Designing an antibody against Mycoredoxin 1

The target was Mycoredoxin 1 from Corynebacterium: MSDPVTIYMTDWCPFCKKLISNLDRTETPYTLINVDEDTEAATWVESVNEGNRVVPTVRYSDGTHATNPPAGDVRGKHAELSA

The starting antibody Fv, numbered sequentially along each chain: VH: QVQLQESGAELMKPGASVKLSCKTSGYTFTDYFMEWLKQRPGHGLEWVGEIDPDDGETKYNEKFKGRATFTADTSSNMAYMQLSSLTTEDSAIYYCARRSLENFGDLDYWGQGTSVTVSS VL: DIVMTQSPSSLSVSAGEKVTLSCKSSQSLYFSAFNVYTLAWYQQKPGQAPKLLIYGASTRASGVPDRFTGSGSGTDFTLTISSVQAEDLAVYYCQNYHKGIYTFGAGTKLELK

Structure prediction before any mutation:
């Protein structure tokens, strides 16, 4: 099964590293997509961020998304989707 | 001009609690994790735990779990560590340090350290 | 738990000599999601807080002189000081981050004779 949480990120992104560190600490699983390496992913991120490539952007398995969310929000959403 | 200014030396008795502070300036306090470390003579550096000031989430080294408590006051840019049930083994210098976001786990700015002495 | 082993525990050298400090971990420090190593080196001079020297195994922190070089991969890492100076008298610690846990080596004390 795919993870409920997909994080659109780049290698250089400080807040991506912060979010990932928070999720790893609580053992919250996720999938990473590097938008510098995936043109379709970059296009999608831009489409939900008024044309800007904003990272981290999180996409959930229910089709919703959040731009630069707090880690607590991501954990809460993961718990909902995993129930 | 990132600065971490720690509170002054503490002389404590066994069984007491101590609360140490770390005042931050020169950066956005809620953007970075704050780490706490312990250094006893002859024992090197030991990680006590961390707090994310953005949402107050904490992680503790298991050796300190139940005795260490971290808090953050975002209105004053202050991080705090409380350590309870003190023993002489808690006599050490305690550091606060900011976690860099350039990699994973590197601590780019440190406070000057707070000496805690626990004696009977 | 990852164990960090530093060697030697101390050494005494003359100014201008090249020194190499070893740090070994009980398991790989590679974080594949970002293609980086989670290994840092710190310098602690007497009476001072530690100072970050190297992060990512090999990247010098801002303001760190070129004589300090970090290298290594997997489980074996080194800090090299190409020409030791008087101000390099310190204890050097390696440090790992793994799944939310920070682990330090016991340190290597560098003395000048």
């Amino acid at each position: 099964m795919s993870d409920p949480v997909t994080i659109y990120m780049t290698d250089w992104c400080p807040f991506c590293k912060k979010l990932i560190s928070n999720l790893d600490r609580t053992e919250t699983p996720y999938t990473l997509i590097n938008v510098d390496e995936d043109t379709e992913a970059a296009t999608w991120v831009e489409s939900v961020n008024e044309g800007n490539r904003v990272v981290p952007t999180v996409r959930y398995s229910d089709g919703t998304h959040a731009t630069n969310p707090p880690a607590g929000d991501v954990r809460g959403k993961h718990a909902e989707l995993s129930a | 001009q990132v600065q971490l200014q720690e509170s002054g030396a503490e002389l404590m008795k066994p069984g007491a609690s101590v609360k140490l502070s770390c005042k931050t300036s020169g950066y956005t306090f809620t953007d970075y994790f704050m780490e706490w470390l312990k250094q006893r003579p002859g024992h090197g550096l030991e990680w006590v735990g961390e707090i994310d000031p953005d949402d107050g989430e904490t992680k503790y080294n298991e050796k300190f779990k139940g005795r260490a408590t971290f808090t953050a006051d975002t209105s004053s840019n202050m991080a705090y560590m409380q350590l309870s049930s003190l023993t002489t083994e808690d006599s050490a210098i305690y550091y606060c340090a900011r976690r860099s976001l350039e990699n994973f786990g590197d601590l780019d700015y440190w406070g000057q350290g707070t000496s805690v002495t626990v004696s009977s | 738990d990852i164990v960090m082993t530093q060697s030697p525990s101390s050494l005494s050298v003359s100014a201008g000599e090249k020194v190499t400090l070893s740090c070994k971990s009980s398991q790989s420090l590679y974080f594949s999601a970002f293609n980086v190593y989670t290994l840092a080196w710190y310098q602690q001079k007497p009476g001072q807080a530690p100072k970050l020297l190297i992060y990512g195994a090999s990247t010098r922190a801002s303001g760190v002189p070129d004589r300090f070089t970090g290298s290594g991969s997997g489980t074996d890492f080194t800090l090299t000081i190409s020409s030791v100076q008087a101000e390099d008298l310190a204890v050097y610690y390696c440090q790992n981050y793994h799944k939310g846990i920070y682990t330090f080596g016991a340190g290597t004390k560098l003395e000048l004779k």

All structures and outcomes here were computed rather than measured, and real binding may differ.

The first mutant carried light-chain Tyr102Met in CDR-L3 and was predicted to be beneficial. Neither side chain consistently reached the target, so any effect was probably indirect. Heavy-chain Glu57 gained a backbone hydrogen bond with target Arg25 while contacts to target Pro14 and Lys18 disappeared, leaving no clear explanation. This mutant became the running best.

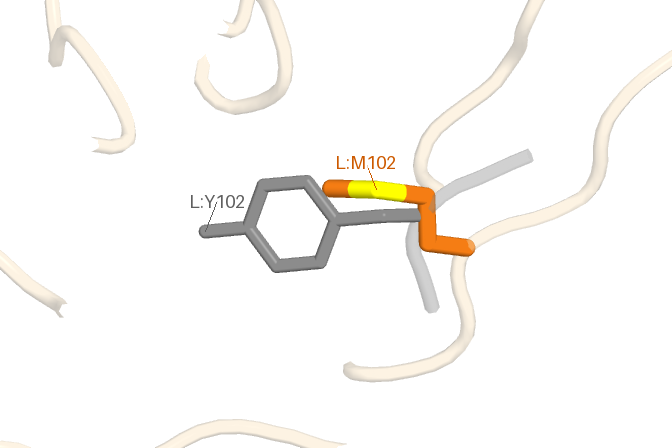
Light-chain Tyr102Met, with the old side chain gray and the new one orange; target residues, blue in close-ups, are too distant to appear. Dashes in these pictures mark polar contacts in a single prediction; a bond that most other predictions lack is treated as absent in the text.

Heavy-chain Glu50Trp, in CDR-H2, was predicted to be strongly deleterious. The glutamate had rested against target Arg25 and formed a salt bridge with it. Tryptophan is bulky and uncharged, and with it the model could not place the antibody reliably, so the structural cause remained uncertain.

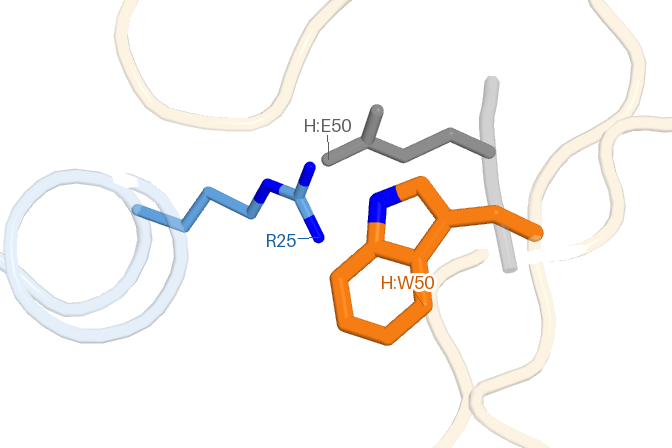
Heavy-chain Glu50Trp beside target Arg25.

The next mutant combined heavy-chain Arg99Ser in CDR-H3 with light-chain Met102Tyr, and the prediction was deleterious. Arg99 had grazed target Ser21 and Arg25, whereas serine made no lasting contact, and the restored tyrosine only brushed Arg25. Heavy-chain Glu35 gained a salt bridge to that arginine, but heavy-chain Glu57 lost its backbone hydrogen bond. Because the mutant also undid the earlier improvement, the serine could not be judged separately.

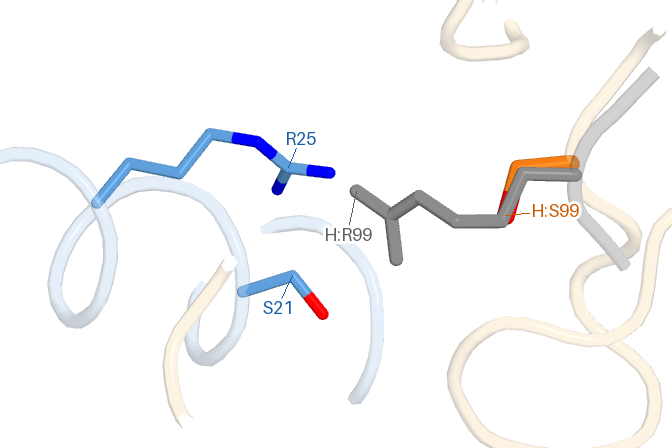
Heavy-chain Arg99Ser with target Ser21 and Arg25.

A deleterious effect was predicted for heavy-chain Glu50Pro. Proline made only glancing contact with target Arg25 and could not replace the salt bridge. Contacts to target Pro14 and Lys18 returned elsewhere, but apparently did not make up for the missing charge pair.

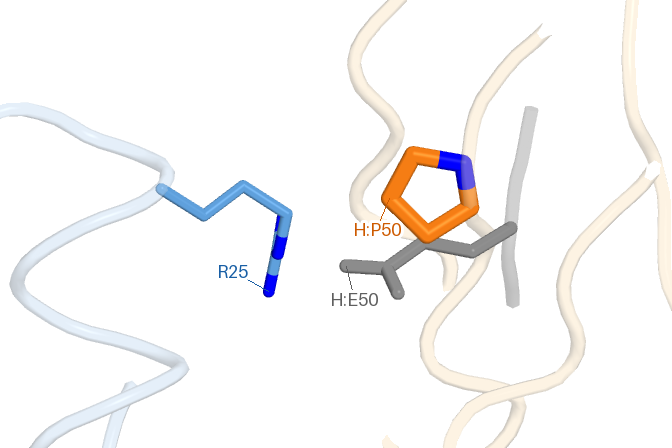
Heavy-chain Glu50Pro near target Arg25.

Heavy-chain Glu57Gln and Lys59Asp in CDR-H2, together with Phe104Leu in CDR-H3, were predicted to be strongly deleterious. Gln57 traded a salt bridge with target Arg75 for a hydrogen bond, and lay against target Arg25 without the former backbone bond. Asp59 also touched Arg25 but lacked the lysine's hydrogen bond to its backbone. Leu104 preserved the contact with target Lys17. The weakened polar network was a plausible cause, though no substitution was isolated.

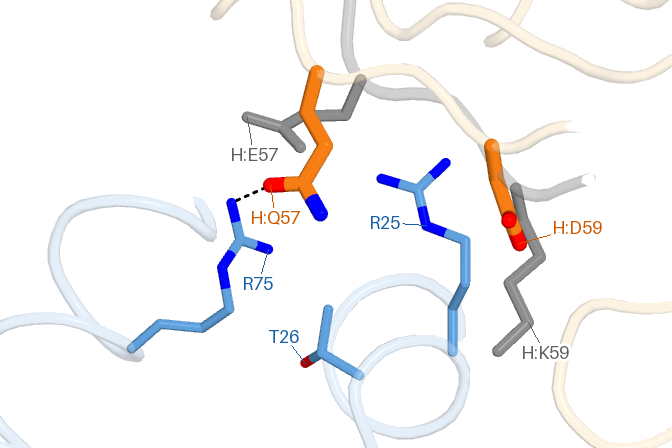
Heavy-chain Glu57Gln and Lys59Asp with target Arg25, Thr26 and Arg75.

Pairing heavy-chain Glu50Asp with light-chain Phe34Tyr in CDR-L1 was predicted to be beneficial. The shorter aspartate kept the salt bridge to target Arg25, while tyrosine covered target Met9, Asp11, Lys17 and Ile20 as phenylalanine had. Heavy-chain Glu57 and Leu101 also came to rest against target Thr26 and Pro14, respectively. Both substitutions conserved the existing chemistry and may have refined the fit. They entered the running best together, their separate contributions unknown.

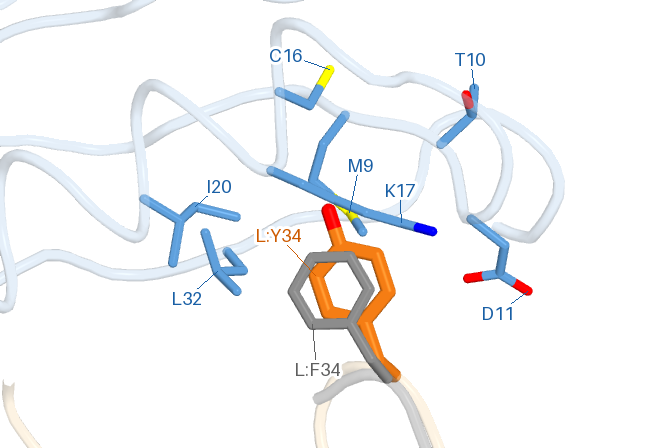
Light-chain Phe34Tyr among target Met9, Asp11, Lys17, Ile20 and neighboring residues.

Light-chain Asn35Lys, in CDR-L1, came out neutral in the prediction. Asparagine had made no persistent contact, and lysine reached target Glu37 to form a salt bridge. An exposed charge pair may repay little more than the cost of shedding water and restraining a flexible side chain. The running best kept its asparagine.

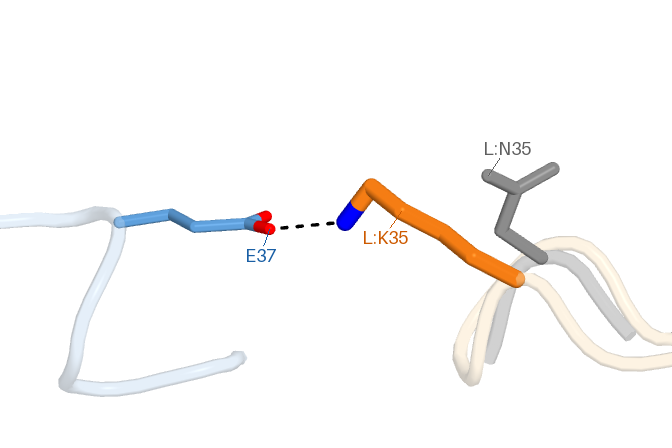
Light-chain Asn35Lys with target Glu37.

A mutant with heavy-chain Thr58Ile and light-chain Ala33Gly and Gly100Ser was predicted to be beneficial. Ile58, like threonine, only skimmed target Arg25. Gly33 gave up alanine's close fit against target Leu32, merely brushing it and Met9. In CDR-L3, Ser100 settled against target Asp24 and Arg25, which glycine had hardly reached. Heavy-chain Asp50 added a backbone hydrogen bond with Arg25, and light-chain Tyr34 bonded to the backbone of target Thr10. Smaller neighbors or added flexibility may help such bonds form, but the credit belonged to the set, which was carried forward whole.

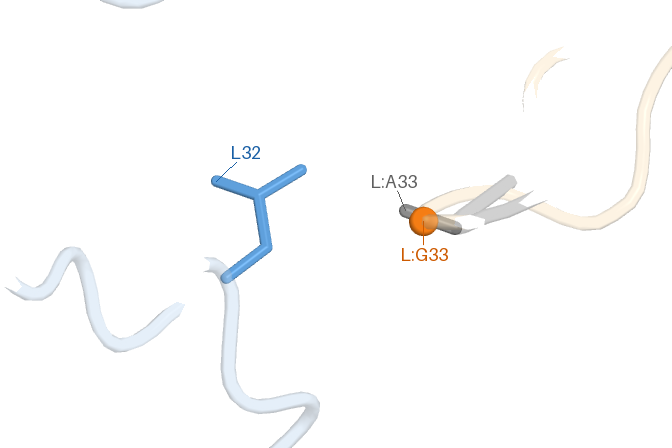
Light-chain Ala33Gly beside target Leu32.

For heavy-chain Asp52Leu, in CDR-H2, the predicted effect was strongly deleterious. Aspartate had formed a salt bridge with target Lys18 and a hydrogen bond with target Asn22, while leucine simply leaned on the lysine. Heavy-chain Asp31, Asp54 and Asp55 took over those polar partners, but light-chain Tyr34 lost its bond to target Thr10. A well-placed carboxylate was apparently hard to replace with nearby ones.

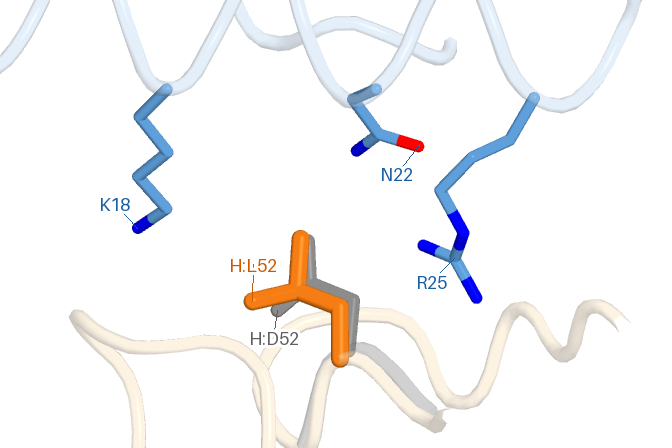
Heavy-chain Asp52Leu with target Lys18, Asn22 and Arg25.

Heavy-chain Asp50Asn was predicted to be strongly deleterious. Asparagine has nearly the shape of aspartate but no charge, and both the salt bridge and the backbone hydrogen bond with target Arg25 vanished. Heavy-chain Lys59 lost touch with that arginine too. Heavy-chain Arg99 no longer sat close to its like charge, but this brought no rescue. The comparison pointed to negative charge as the key property at position 50.

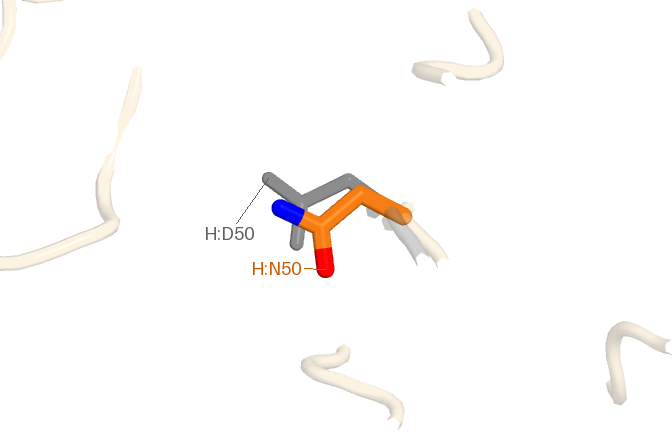
Heavy-chain Asp50Asn, with the old antibody laid onto the new pose and no target residue near enough to draw.

The prediction for heavy-chain Thr30Gln, in CDR-H1, was neutral. Both residues made a backbone hydrogen bond with target Lys18, an interaction that seemed indifferent to the side chain. The running best was unchanged.

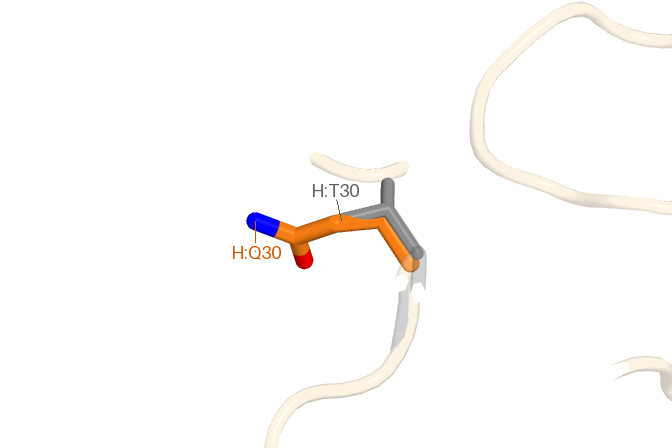
Heavy-chain Thr30Gln, with no target residue close enough to be shown.

Heavy-chain Phe33Leu and Ile58Phe, combined with light-chain Tyr34Lys, were predicted to be strongly deleterious. In CDR-H1, Phe33 had spanned target Lys18, Ser21, Asn22 and Arg25, whereas leucine reached only Arg25. Position 58 remained marginal. Lys34 found a salt bridge with target Asp24 and a hydrogen bond with target Tyr30, and still touched Ile20 and Leu32, but abandoned Met9, Thr10, Asp11 and Lys17. The new polar contacts may have been poor compensation for the lost aromatic coverage.

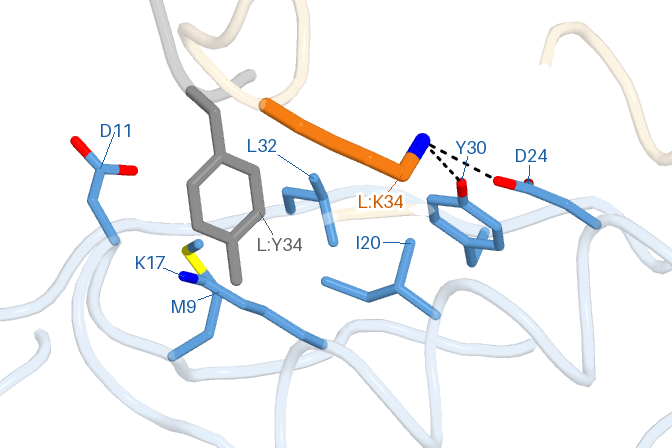
Light-chain Tyr34Lys with target Met9, Asp11, Lys17, Ile20, Asp24, Tyr30 and Leu32.

Another mutant joined heavy-chain Asp55Ala, Glu102Ser and Phe104Tyr, with a strongly deleterious predicted effect. Alanine removed a salt bridge to target Arg75. In CDR-H3, Ser102 lost the backbone hydrogen bond with target Lys17, and Tyr104 left that lysine while staying against target Ile20. Light-chain Phe31 also withdrew from target Ile20 and Leu32. Removing acidic residues facing basic ones probably hurt, although the blame could not be apportioned.

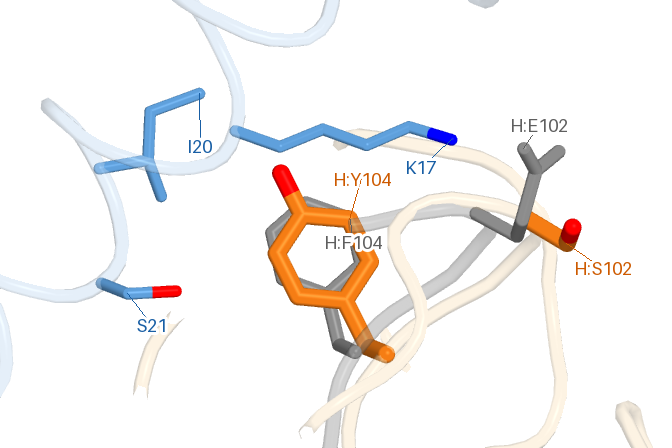
Heavy-chain Phe104Tyr and Glu102Ser with target Lys17, Ile20 and Ser21.

On its own, heavy-chain Phe33Leu was predicted to be neutral. Leucine again kept only the contact with target Arg25, while heavy-chain Asp50 and Glu57 nestled against target Arg25 and Arg75, respectively, perhaps compensating. The earlier decline with Leu33 therefore probably came from its companion substitutions or their combination, with light-chain Tyr34Lys the likelier suspect. The running best retained phenylalanine.

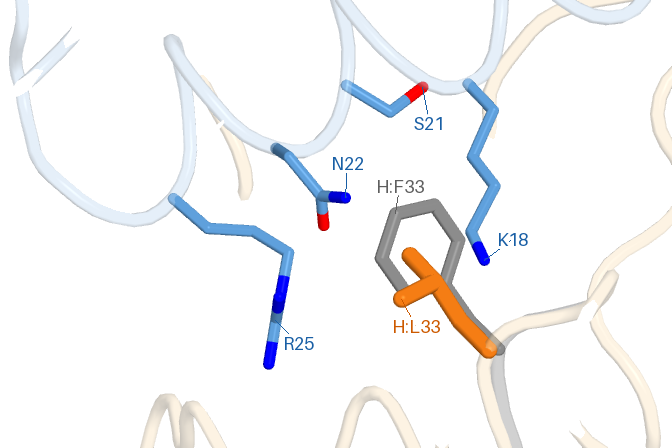
Heavy-chain Phe33Leu with target Lys18, Ser21, Asn22 and Arg25.

Heavy-chain Asp50Asn with light-chain Gly33Thr was predicted to be strongly deleterious. This time asparagine formed a hydrogen bond with target Arg25, but the salt bridge was still absent. Threonine pressed against target Leu32, while light-chain Phe31 lost its contacts with that residue and Ile20. Since Asp50Asn alone had fared similarly, the missing charge was a sufficient explanation.

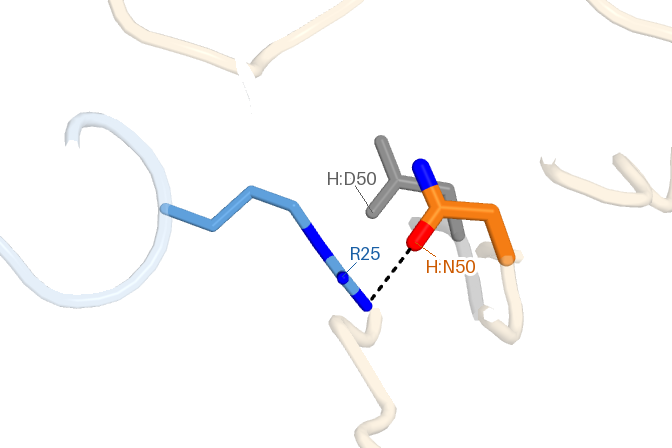
Heavy-chain Asp50Asn beside target Arg25.

The best design overall carried heavy-chain Glu50Asp and Thr58Ile and light-chain Ala33Gly, Phe34Tyr, Gly100Ser and Tyr102Met. It was predicted to be a large improvement on the start, with a confidently modelled interface.

Its sequence was: VH: QVQLQESGAELMKPGASVKLSCKTSGYTFTDYFMEWLKQRPGHGLEWVGDIDPDDGEIKYNEKFKGRATFTADTSSNMAYMQLSSLTTEDSAIYYCARRSLENFGDLDYWGQGTSVTVSS VL: DIVMTQSPSSLSVSAGEKVTLSCKSSQSLYFSGYNVYTLAWYQQKPGQAPKLLIYGASTRASGVPDRFTGSGSGTDFTLTISSVQAEDLAVYYCQNYHKSIMTFGAGTKLELK

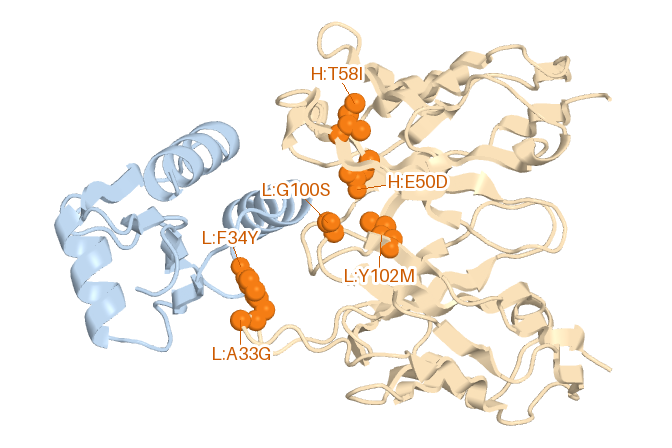
The final complex, with the target pale blue, the antibody pale orange and side chains that differ from the start shown as orange spheres.

The predictions favored an acidic CDR-H2 facing the target's basic residues. The clearest needs were a carboxylate at heavy-chain position 50 for target Arg25 and aspartate at heavy-chain position 52 for target Lys18 and Asn22. Combined mutants also supported keeping heavy-chain Asp55, facing target Arg75, and Glu57, beside target Arg25. The favored designs placed an aromatic ring at light-chain position 34 over target Met9, Lys17 and Ile20, flanked by light-chain Phe31 and heavy-chain Phe104, with small residues at light-chain positions 33 and 100. Heavy-chain position 30 tolerated glutamine, and heavy-chain position 33 tolerated leucine. The substitutions to avoid were those that neutralized the central acidic residues, even with a similar shape, and probably those that traded the light-chain ring for a charge. An added peripheral salt bridge brought no predicted gain.